The target was a GYD family protein from Burkholderia sp. RF2-non_BP3.

Target sequence: MPTFVMLTRVSPDAVKTPEKLAELEHHAVHRLQKTCGQIEWLHNFALMGRYDYLDIFTAPDLDTAFRISAGMRTLGHASVEIFPAVEWKVFKALVASLD

Starting nanobody (numbered sequentially, not by an antibody scheme): QVQLVESGGGSVQAGGSLRLSCAASGYTSSISTAGWFRQAPGKEREGVAALLTRDGTTYYADSVKGRFTVSLDNAKNTVYLQMNSLKPEDTALYYCAAILSAKFSLKTDNLVDYWGQGTQVTVSA

Predicted structure:
């Protein structure tokens, strides 16, 4: 299954308490599962910088990744950027094959 | 710190039922996802069922949908797995799992934060 990287930026006013952070996480996951099926989360990181979260997940196809983008964008509290990704070793093998 | 203690494993004939229990103690308010994983001999550990503790939403592996039910008793901090219509391929060591995030996978166990010690389920043909 293809791998995707998702970078999330949460609205400045969205997280005011630790309880609100847990609520937003639950709401996002519940909405995505309802609209996109089960997502296989591989890694989830908080970031220091212009983005707040980095998630690495797998999804079966591009349609599913697009549904995830739409699901996140329609929550109203966050923006996302989603990138298809391969492991570095896979990319190196591809480059070596180009001659 | 979170401690998980499973019980309810055993041997049963195919078509039978078992109910597993997992009692959680310690800092249980931090648990966002509770669930069950299993490992059959010679296979990787796989997720069976999970639920979100905030609202009780449940998730199941395709191989157990319609046969297994996960539930939570908040008053007892106990997660249950009701296993019906058991098959020989359900034979495995069953682990209770606690995850401090609502993000999880039933296909890999790398996001599980706390494990129980496991309880054996054996299903005879």
């Amino acid at each position: 299954m293809p791998t995707f990287v998702m970078l999330t930026r949460v609205s400045p006013d969205a997280v005011k308490t630790p309880e609100k952070l847990a609520e937003l996480e639950h709401h996002a996951v519940h909405r995505l599962q309802k609209t996109c099926g089960q997502i296989e989360w591989l890694h989830n990181f908080a970031l220091m910088g212009r983005y707040d979260y980095l998630d690495i997940f797998t999804a079966p196809d591009l349609d599913t990744a697009f549904r995830i983008s739409a699901g996140m964008r329609t929550l109203g509290h966050a923006s996302v950027e989603i990138f298809p990704a391969v492991e570095w070793k896979v990319f190196k093998a591809l480059v070596a094959s180009l001659d | 710190q979170v401690q998980l203690v499973e019980s309810g494993g055993g041997s049963v004939q195919a078509g039978g039922s078992l109910r597993l229990s997992c009692a959680a103690s310690g800092y249980t308010s931090s648990i966002s996802t509770a669930g069950w994983f299993r490992q059959a001999p010679g296979k990787e550990r796989e997720g069976v069922a999970a639920l979100l503790t905030r609202d009780g939403t449940t998730y199941y592996a395709d191989s157990v949908k319609g046969r297994f039910t996960v539930s939570l008793d908040n008053a007892k901090n106990t997660v249950y797995l009701q296993m019906n219509s058991l098959k020989p391929e359900d034979t495995a060591l069953y682990y209770c799992a606690a995850i401090l995030s609502a993000k999880f996978s039933l296909k890999t166990d790398n996001l599980v934060d706390y494990w129980g010690q496991g309880t054996q389920v054996t299903v005879s043909a």

All structures and effects were computed by structure prediction, and none was measured in the laboratory.

The first design carried p.Ala102Lys in the binder's CDR3. Ala102 had rested against target Glu25 and Val29, with a hydrogen bond from its backbone to Glu25. Predicted binding was greatly reduced, and the nanobody could not be placed reliably. Despite the nearby glutamate, a long, charged side chain probably suited the helix surface around Val29 poorly.

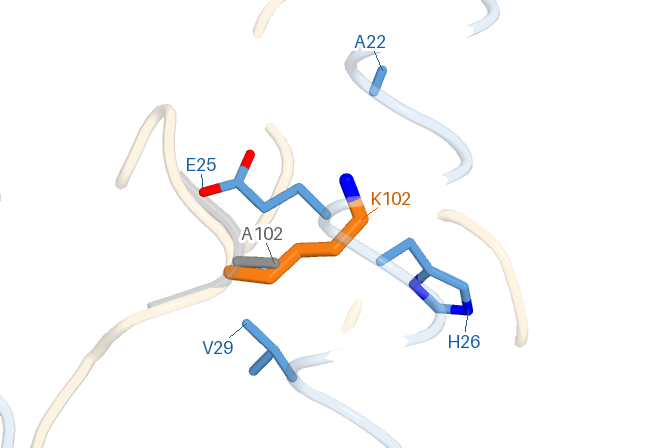
The p.Ala102Lys site, with the old side chain in gray, the new one in orange, and target Ala22, Glu25, His26 and Val29 in blue. Throughout, dashed lines are the polar contacts of just the one model drawn; the text counts only contacts that most of the models share.

Also made on the starting sequence, p.Lys103Leu replaced a CDR3 lysine that lay against target Val29, Trp41 and Asn44 and formed a salt bridge with target Asp55. This sharply reduced predicted binding and left no dependable pose. Leucine offered hydrocarbon surface but no charge, suggesting that the salt bridge mattered.

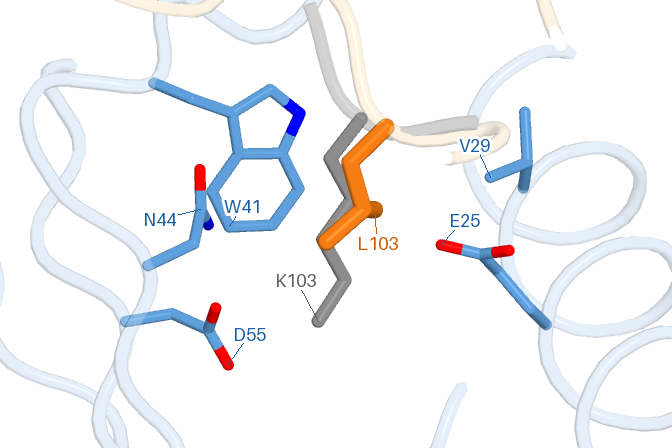
Binder p.Lys103Leu beside target Glu25, Val29, Trp41, Asn44 and Asp55.

In CDR2, p.Asp55Pro removed the binder's own Asp55, which touched and hydrogen-bonded to target His26. Predicted binding was essentially unchanged, and the mutation was not kept. Proline met target His30, while the backbone of binder Arg54 gained a hydrogen bond to His26, perhaps offsetting the one lost.

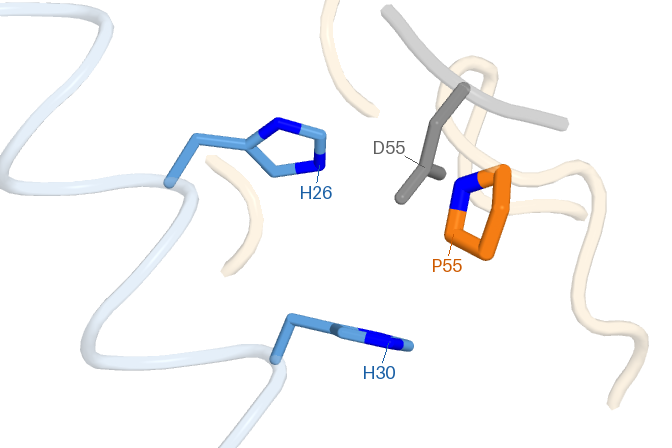
Binder p.Asp55Pro with target His26 and His30.

The next design introduced p.Ser105Glu at a CDR3 serine that contacted and hydrogen-bonded to Glu40 on a target strand. Predicted binding was strongly reduced. No trustworthy complex emerged, plausibly because a small hydrogen-bond donor had given way to a carboxylate that would repel Glu40.

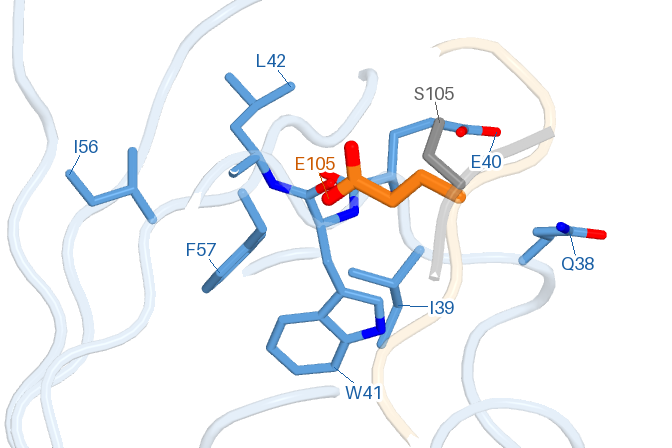
The p.Ser105Glu variant overlaid on the earlier pose, near target Glu40, Trp41 and Leu42.

The mutation p.Phe104Gln altered a CDR3 residue that only grazed target Gln38, Ile39 and Trp41. The result was greatly reduced predicted binding, with the nanobody's position uncertain. Such slight contacts did not explain the loss, although the ring may have helped to shape the loop.

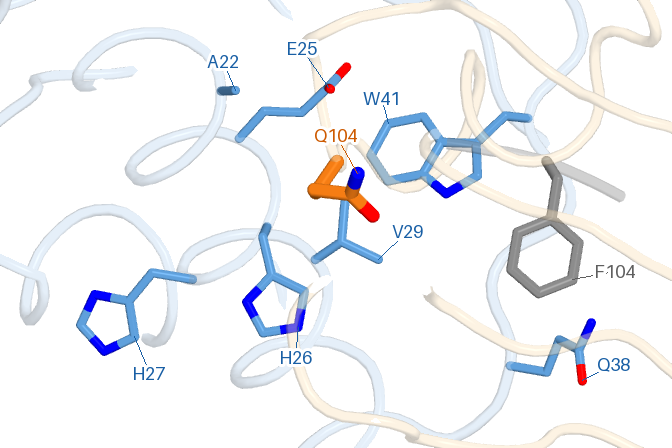
The p.Phe104Gln variant overlaid on the earlier pose, with target residues including Val29, Gln38 and Trp41.

Further along CDR3, p.Lys107Tyr replaced a lysine lying against target Glu40. Predicted binding was reduced, though less severely than in the earlier losses, and the starting sequence remained the working design. The tyrosine's contacts could not be assigned with confidence. A positive charge may have complemented Glu40 better than a neutral ring.

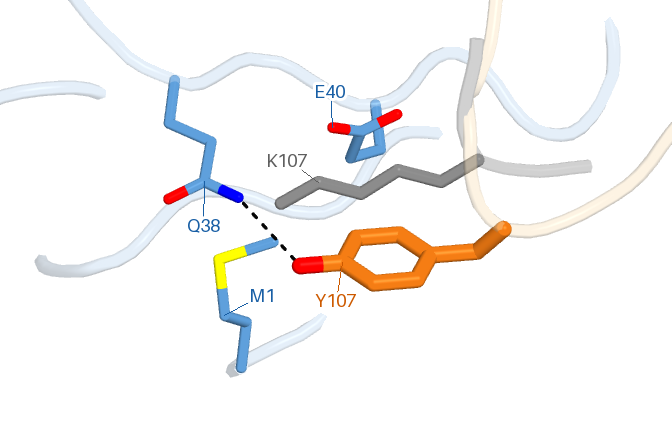
Binder p.Lys107Tyr with target Met1, Gln38 and Glu40.

Another CDR3 design carried p.Leu111Tyr, at a leucine whose only partner was target Trp41. Predicted binding was improved, and this became the working design. Tyrosine lay along target Trp41, Leu42, His43, Asn44 and Asp55, hydrogen-bonding to that aspartate and to the His43 backbone. A ring bearing a hydroxyl probably suited this partly aromatic, partly polar strand surface. The pose also shifted: binder Leu52, Arg54 and Asp55 ceased to pack against target His26, which gained a hydrogen bond from binder Ser32, while Arg54 reached target His27 and His30.

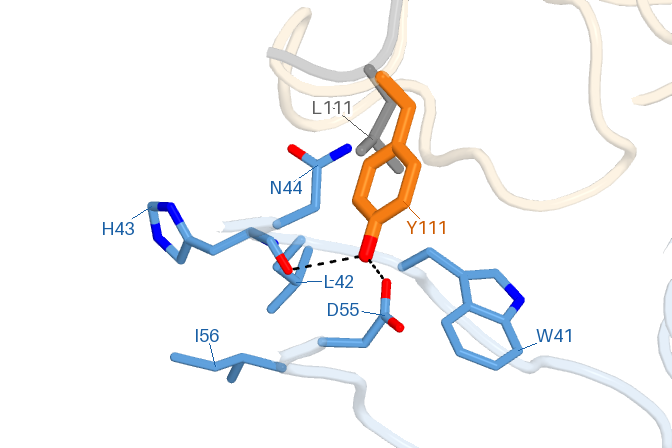
Binder p.Leu111Tyr, with the old binder overlaid on the new pose, near target Trp41 to Asn44 and Asp55.

The following design combined p.Thr57Tyr in CDR2 with p.Ala102Tyr and p.Asn110Tyr in CDR3. In the shifted pose, Thr57 had scarcely reached target Lys34, Ala102 had touched target Val29 and His30, and Asn110 had hydrogen-bonded to target His43 and the Leu42 backbone. Together the mutations improved predicted binding, and all three were carried forward. On the target helix, Tyr57 leaned on Lys34, and Tyr102 covered His26, Val29 and His30. On the target strand, Tyr110 met His43 and hydrogen-bonded to the side chain and backbone of Asn44. Broader coverage apparently outweighed losses that included the bond from binder Tyr111 to target Asp55, but this design could not apportion the credit.

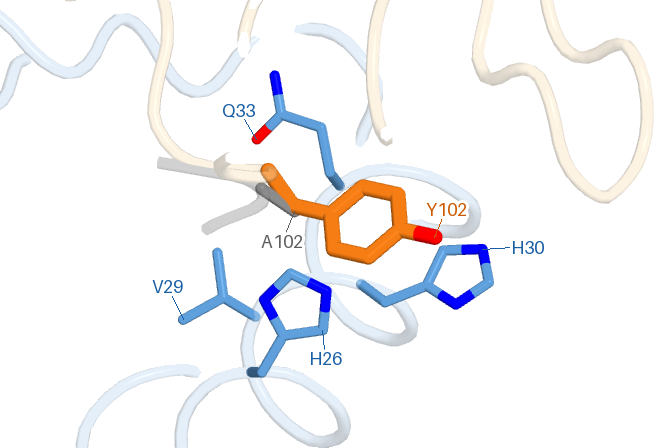
Binder p.Ala102Tyr with target His26, Val29, His30 and Gln33.

On this background, p.Phe104Asn replaced a phenylalanine that now lay against target Gln33 and shared a backbone-to-backbone hydrogen bond with target Trp41. Predicted binding was heavily reduced, and no credible pose remained. Asparagine, like glutamine before it, could in principle have made a backbone bond, so the large nonpolar ring probably served to hold the loop against the strand.

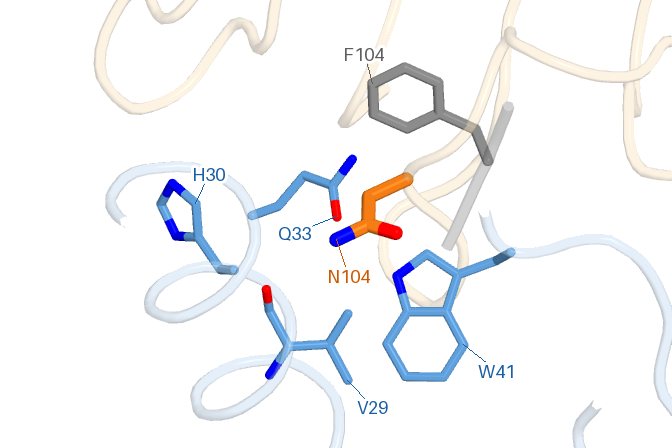
The p.Phe104Asn variant overlaid on the earlier pose, with target Val29, His30, Gln33 and Trp41.

The mutation p.Thr108Asn changed a CDR3 threonine that rested on target Leu42. It improved predicted binding and joined the working design. Asparagine hydrogen-bonded to the Leu42 backbone. Nearby, the backbone of binder Leu106 bonded to target Glu40, binder Tyr110 replaced Tyr111 against Leu42, and Tyr111 traded its bond to the target His43 backbone for one to Asn44. An amide able to pair with exposed backbone may have seated the loop better along the strand.

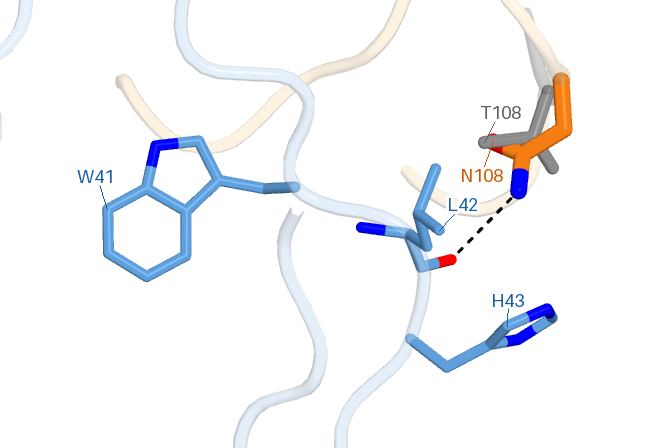
Binder p.Thr108Asn with target Trp41, Leu42 and His43.

Next, p.Lys103Phe removed the lysine that by then formed salt bridges with target Glu25 and Asp55 while lying across Val29 and Trp41. Predicted binding was greatly reduced, and the complex could not be modelled confidently. Since neither leucine nor phenylalanine could stand in, the site seemed to need a positive charge at the end of a flexible chain.

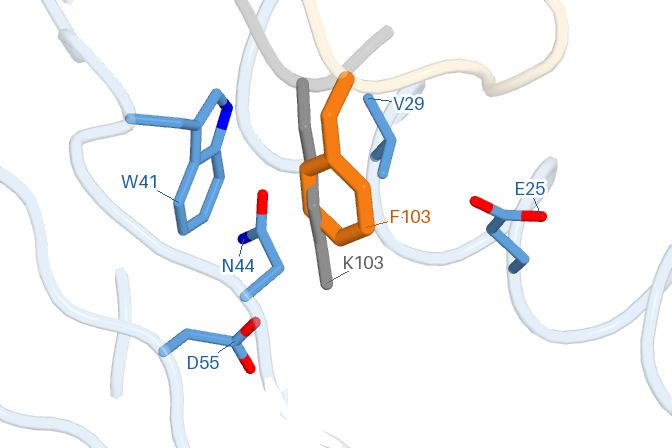
Binder p.Lys103Phe with target Glu25, Val29, Trp41, Asn44 and Asp55.

With p.Tyr102Gln, the binder exchanged a tyrosine that covered target His26, Val29 and His30 and bonded through its backbone to target Gln33. Predicted binding was much reduced. Glutamine touched the same three residues and hydrogen-bonded to the His30 backbone, but links from binder Ser32, Asp55 and Tyr59 to the target helix were lost. The flat ring probably packed better and helped to position the other loops.

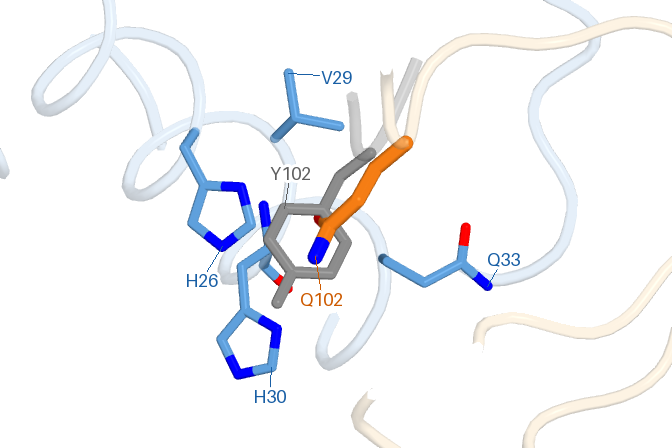
Binder p.Tyr102Gln with target His26, Val29, His30 and Gln33.

Three CDR3 mutations were then combined: p.Tyr102Thr, p.Asn108Val and p.Tyr110His. Tyr102 had covered the target helix, Asn108 had bonded to the target Leu42 backbone, and Tyr110 had engaged target Leu42, His43 and Asn44. The combination strongly reduced predicted binding and gave no reliable placement. Smaller side chains at 102 and 110 and the missing amide at 108 could each have contributed.

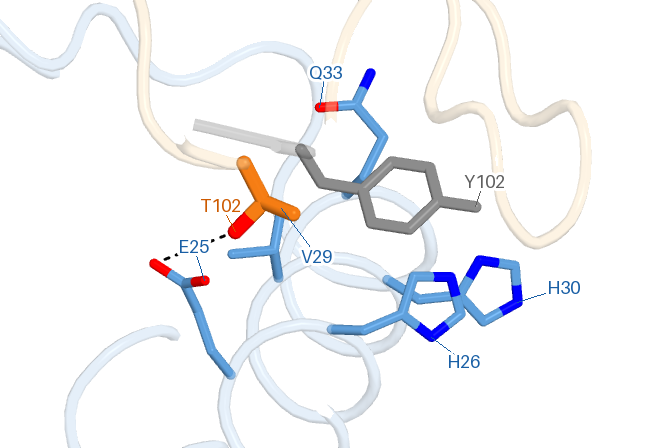
Binder p.Tyr102Thr with target Glu25, His26, Val29, His30 and Gln33.

Another design changed one residue in each CDR through p.Ser32Leu, p.Arg54Asn and p.Asn108Leu. Ser32 had hydrogen-bonded to target His26, Arg54 had leaned on target His30, and Asn108 had bonded to the target Leu42 backbone. Here predicted binding was sharply reduced. Each new residue kept its predecessor's partner, but both leucines merely touched where there had been hydrogen bonds, and binder Tyr111 lost its bond to target Asn44. The missing polar links were a likely cause, though no mutation was tested alone.

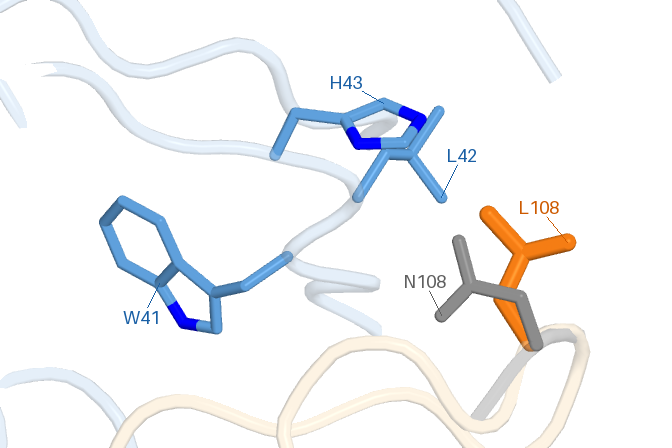
Binder p.Asn108Leu with target Trp41, Leu42 and His43.

In CDR2, p.Leu52Trp enlarged a residue that only brushed target His30, Gln33 and Lys34. Predicted binding was greatly reduced. Tryptophan reached target Val29, His30 and Gln33, but binder Ser32 and Tyr59 lost their hydrogen bonds to the helix, and binder Arg54 left His30. The bulky ring may have wedged these residues away from their partners.

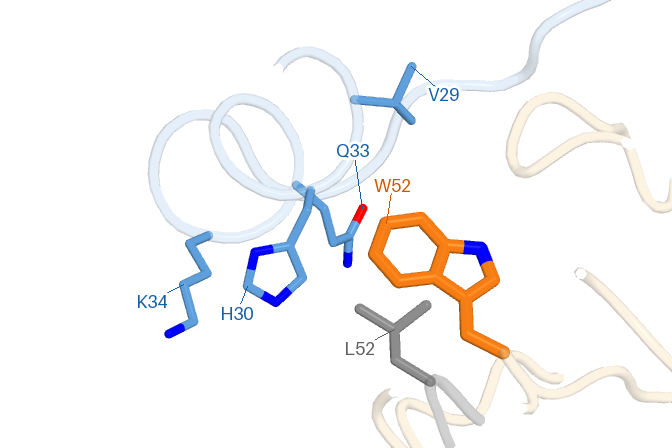
Binder p.Leu52Trp with target Val29, His30, Gln33 and Lys34.

The mutation p.Tyr110Lys replaced the CDR3 tyrosine that lay on target Leu42 and His43 and hydrogen-bonded to Asn44. It left predicted binding far reduced. Lysine hardly reached His43, and binder Asn108 lost its bond to the Leu42 backbone, suggesting that the tyrosine both gripped the strand and steadied the nearby loop.

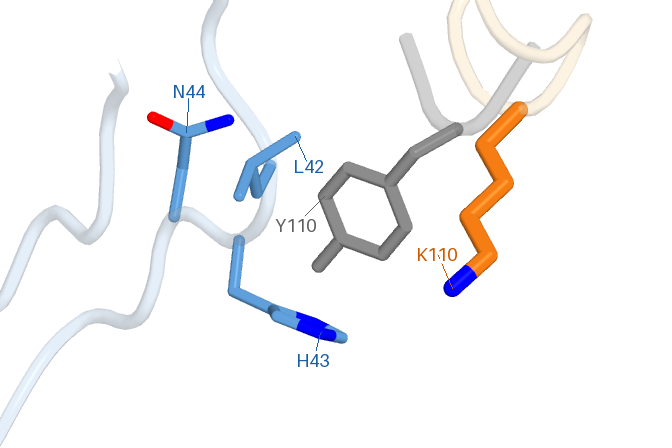
Binder p.Tyr110Lys with target Leu42, His43 and Asn44.

The best design overall carried p.Thr57Tyr, p.Ala102Tyr, p.Thr108Asn, p.Asn110Tyr and p.Leu111Tyr. Its predicted binding was greatly improved over the start, and its interface was modelled with confidence.

Final sequence: QVQLVESGGGSVQAGGSLRLSCAASGYTSSISTAGWFRQAPGKEREGVAALLTRDGYTYYADSVKGRFTVSLDNAKNTVYLQMNSLKPEDTALYYCAAILSYKFSLKNDYYVDYWGQGTQVTVSA

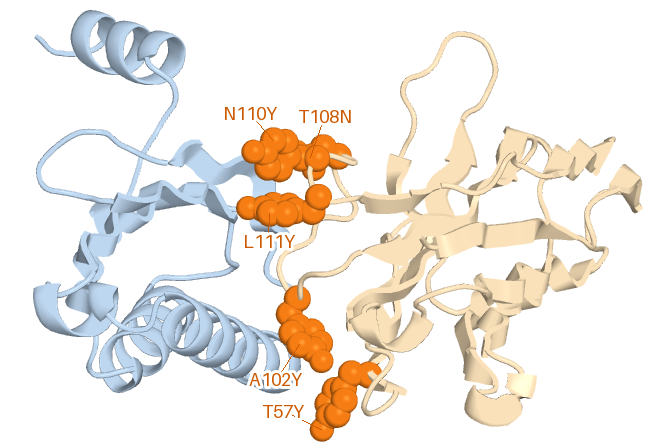
The final complex, with the target in pale blue, the binder in pale orange and the side chains that differ from the start as orange spheres.

The predictions favored a binder whose CDR3 spanned the target helix from Glu25 to Lys34 and the strand from Glu40 to Asn44. At its center were a tyrosine at 102 against the helix, a lysine at 103 between target Glu25 and Asp55, and a phenylalanine at 104. Along the strand, they favored side chains able to hydrogen-bond: Ser105 facing target Glu40 with Lys107 alongside, an asparagine at 108 for the target backbone, and tyrosines at 110 and 111 that also supplied aromatic packing. Binder Ser32, Arg54, Asp55, Tyr57 and Tyr59 lined the helix, although their individual worth was less certain.

The predictions disfavored uncharged hydrophobic residues at binder position 103, amides at 104, lysine or glutamine at 102, an acid at 105, tyrosine at 107, lysine at 110 and a bulky ring at 52. Added nonpolar contact was not rewarded where it came at the cost of several hydrogen bonds to the helix or strand.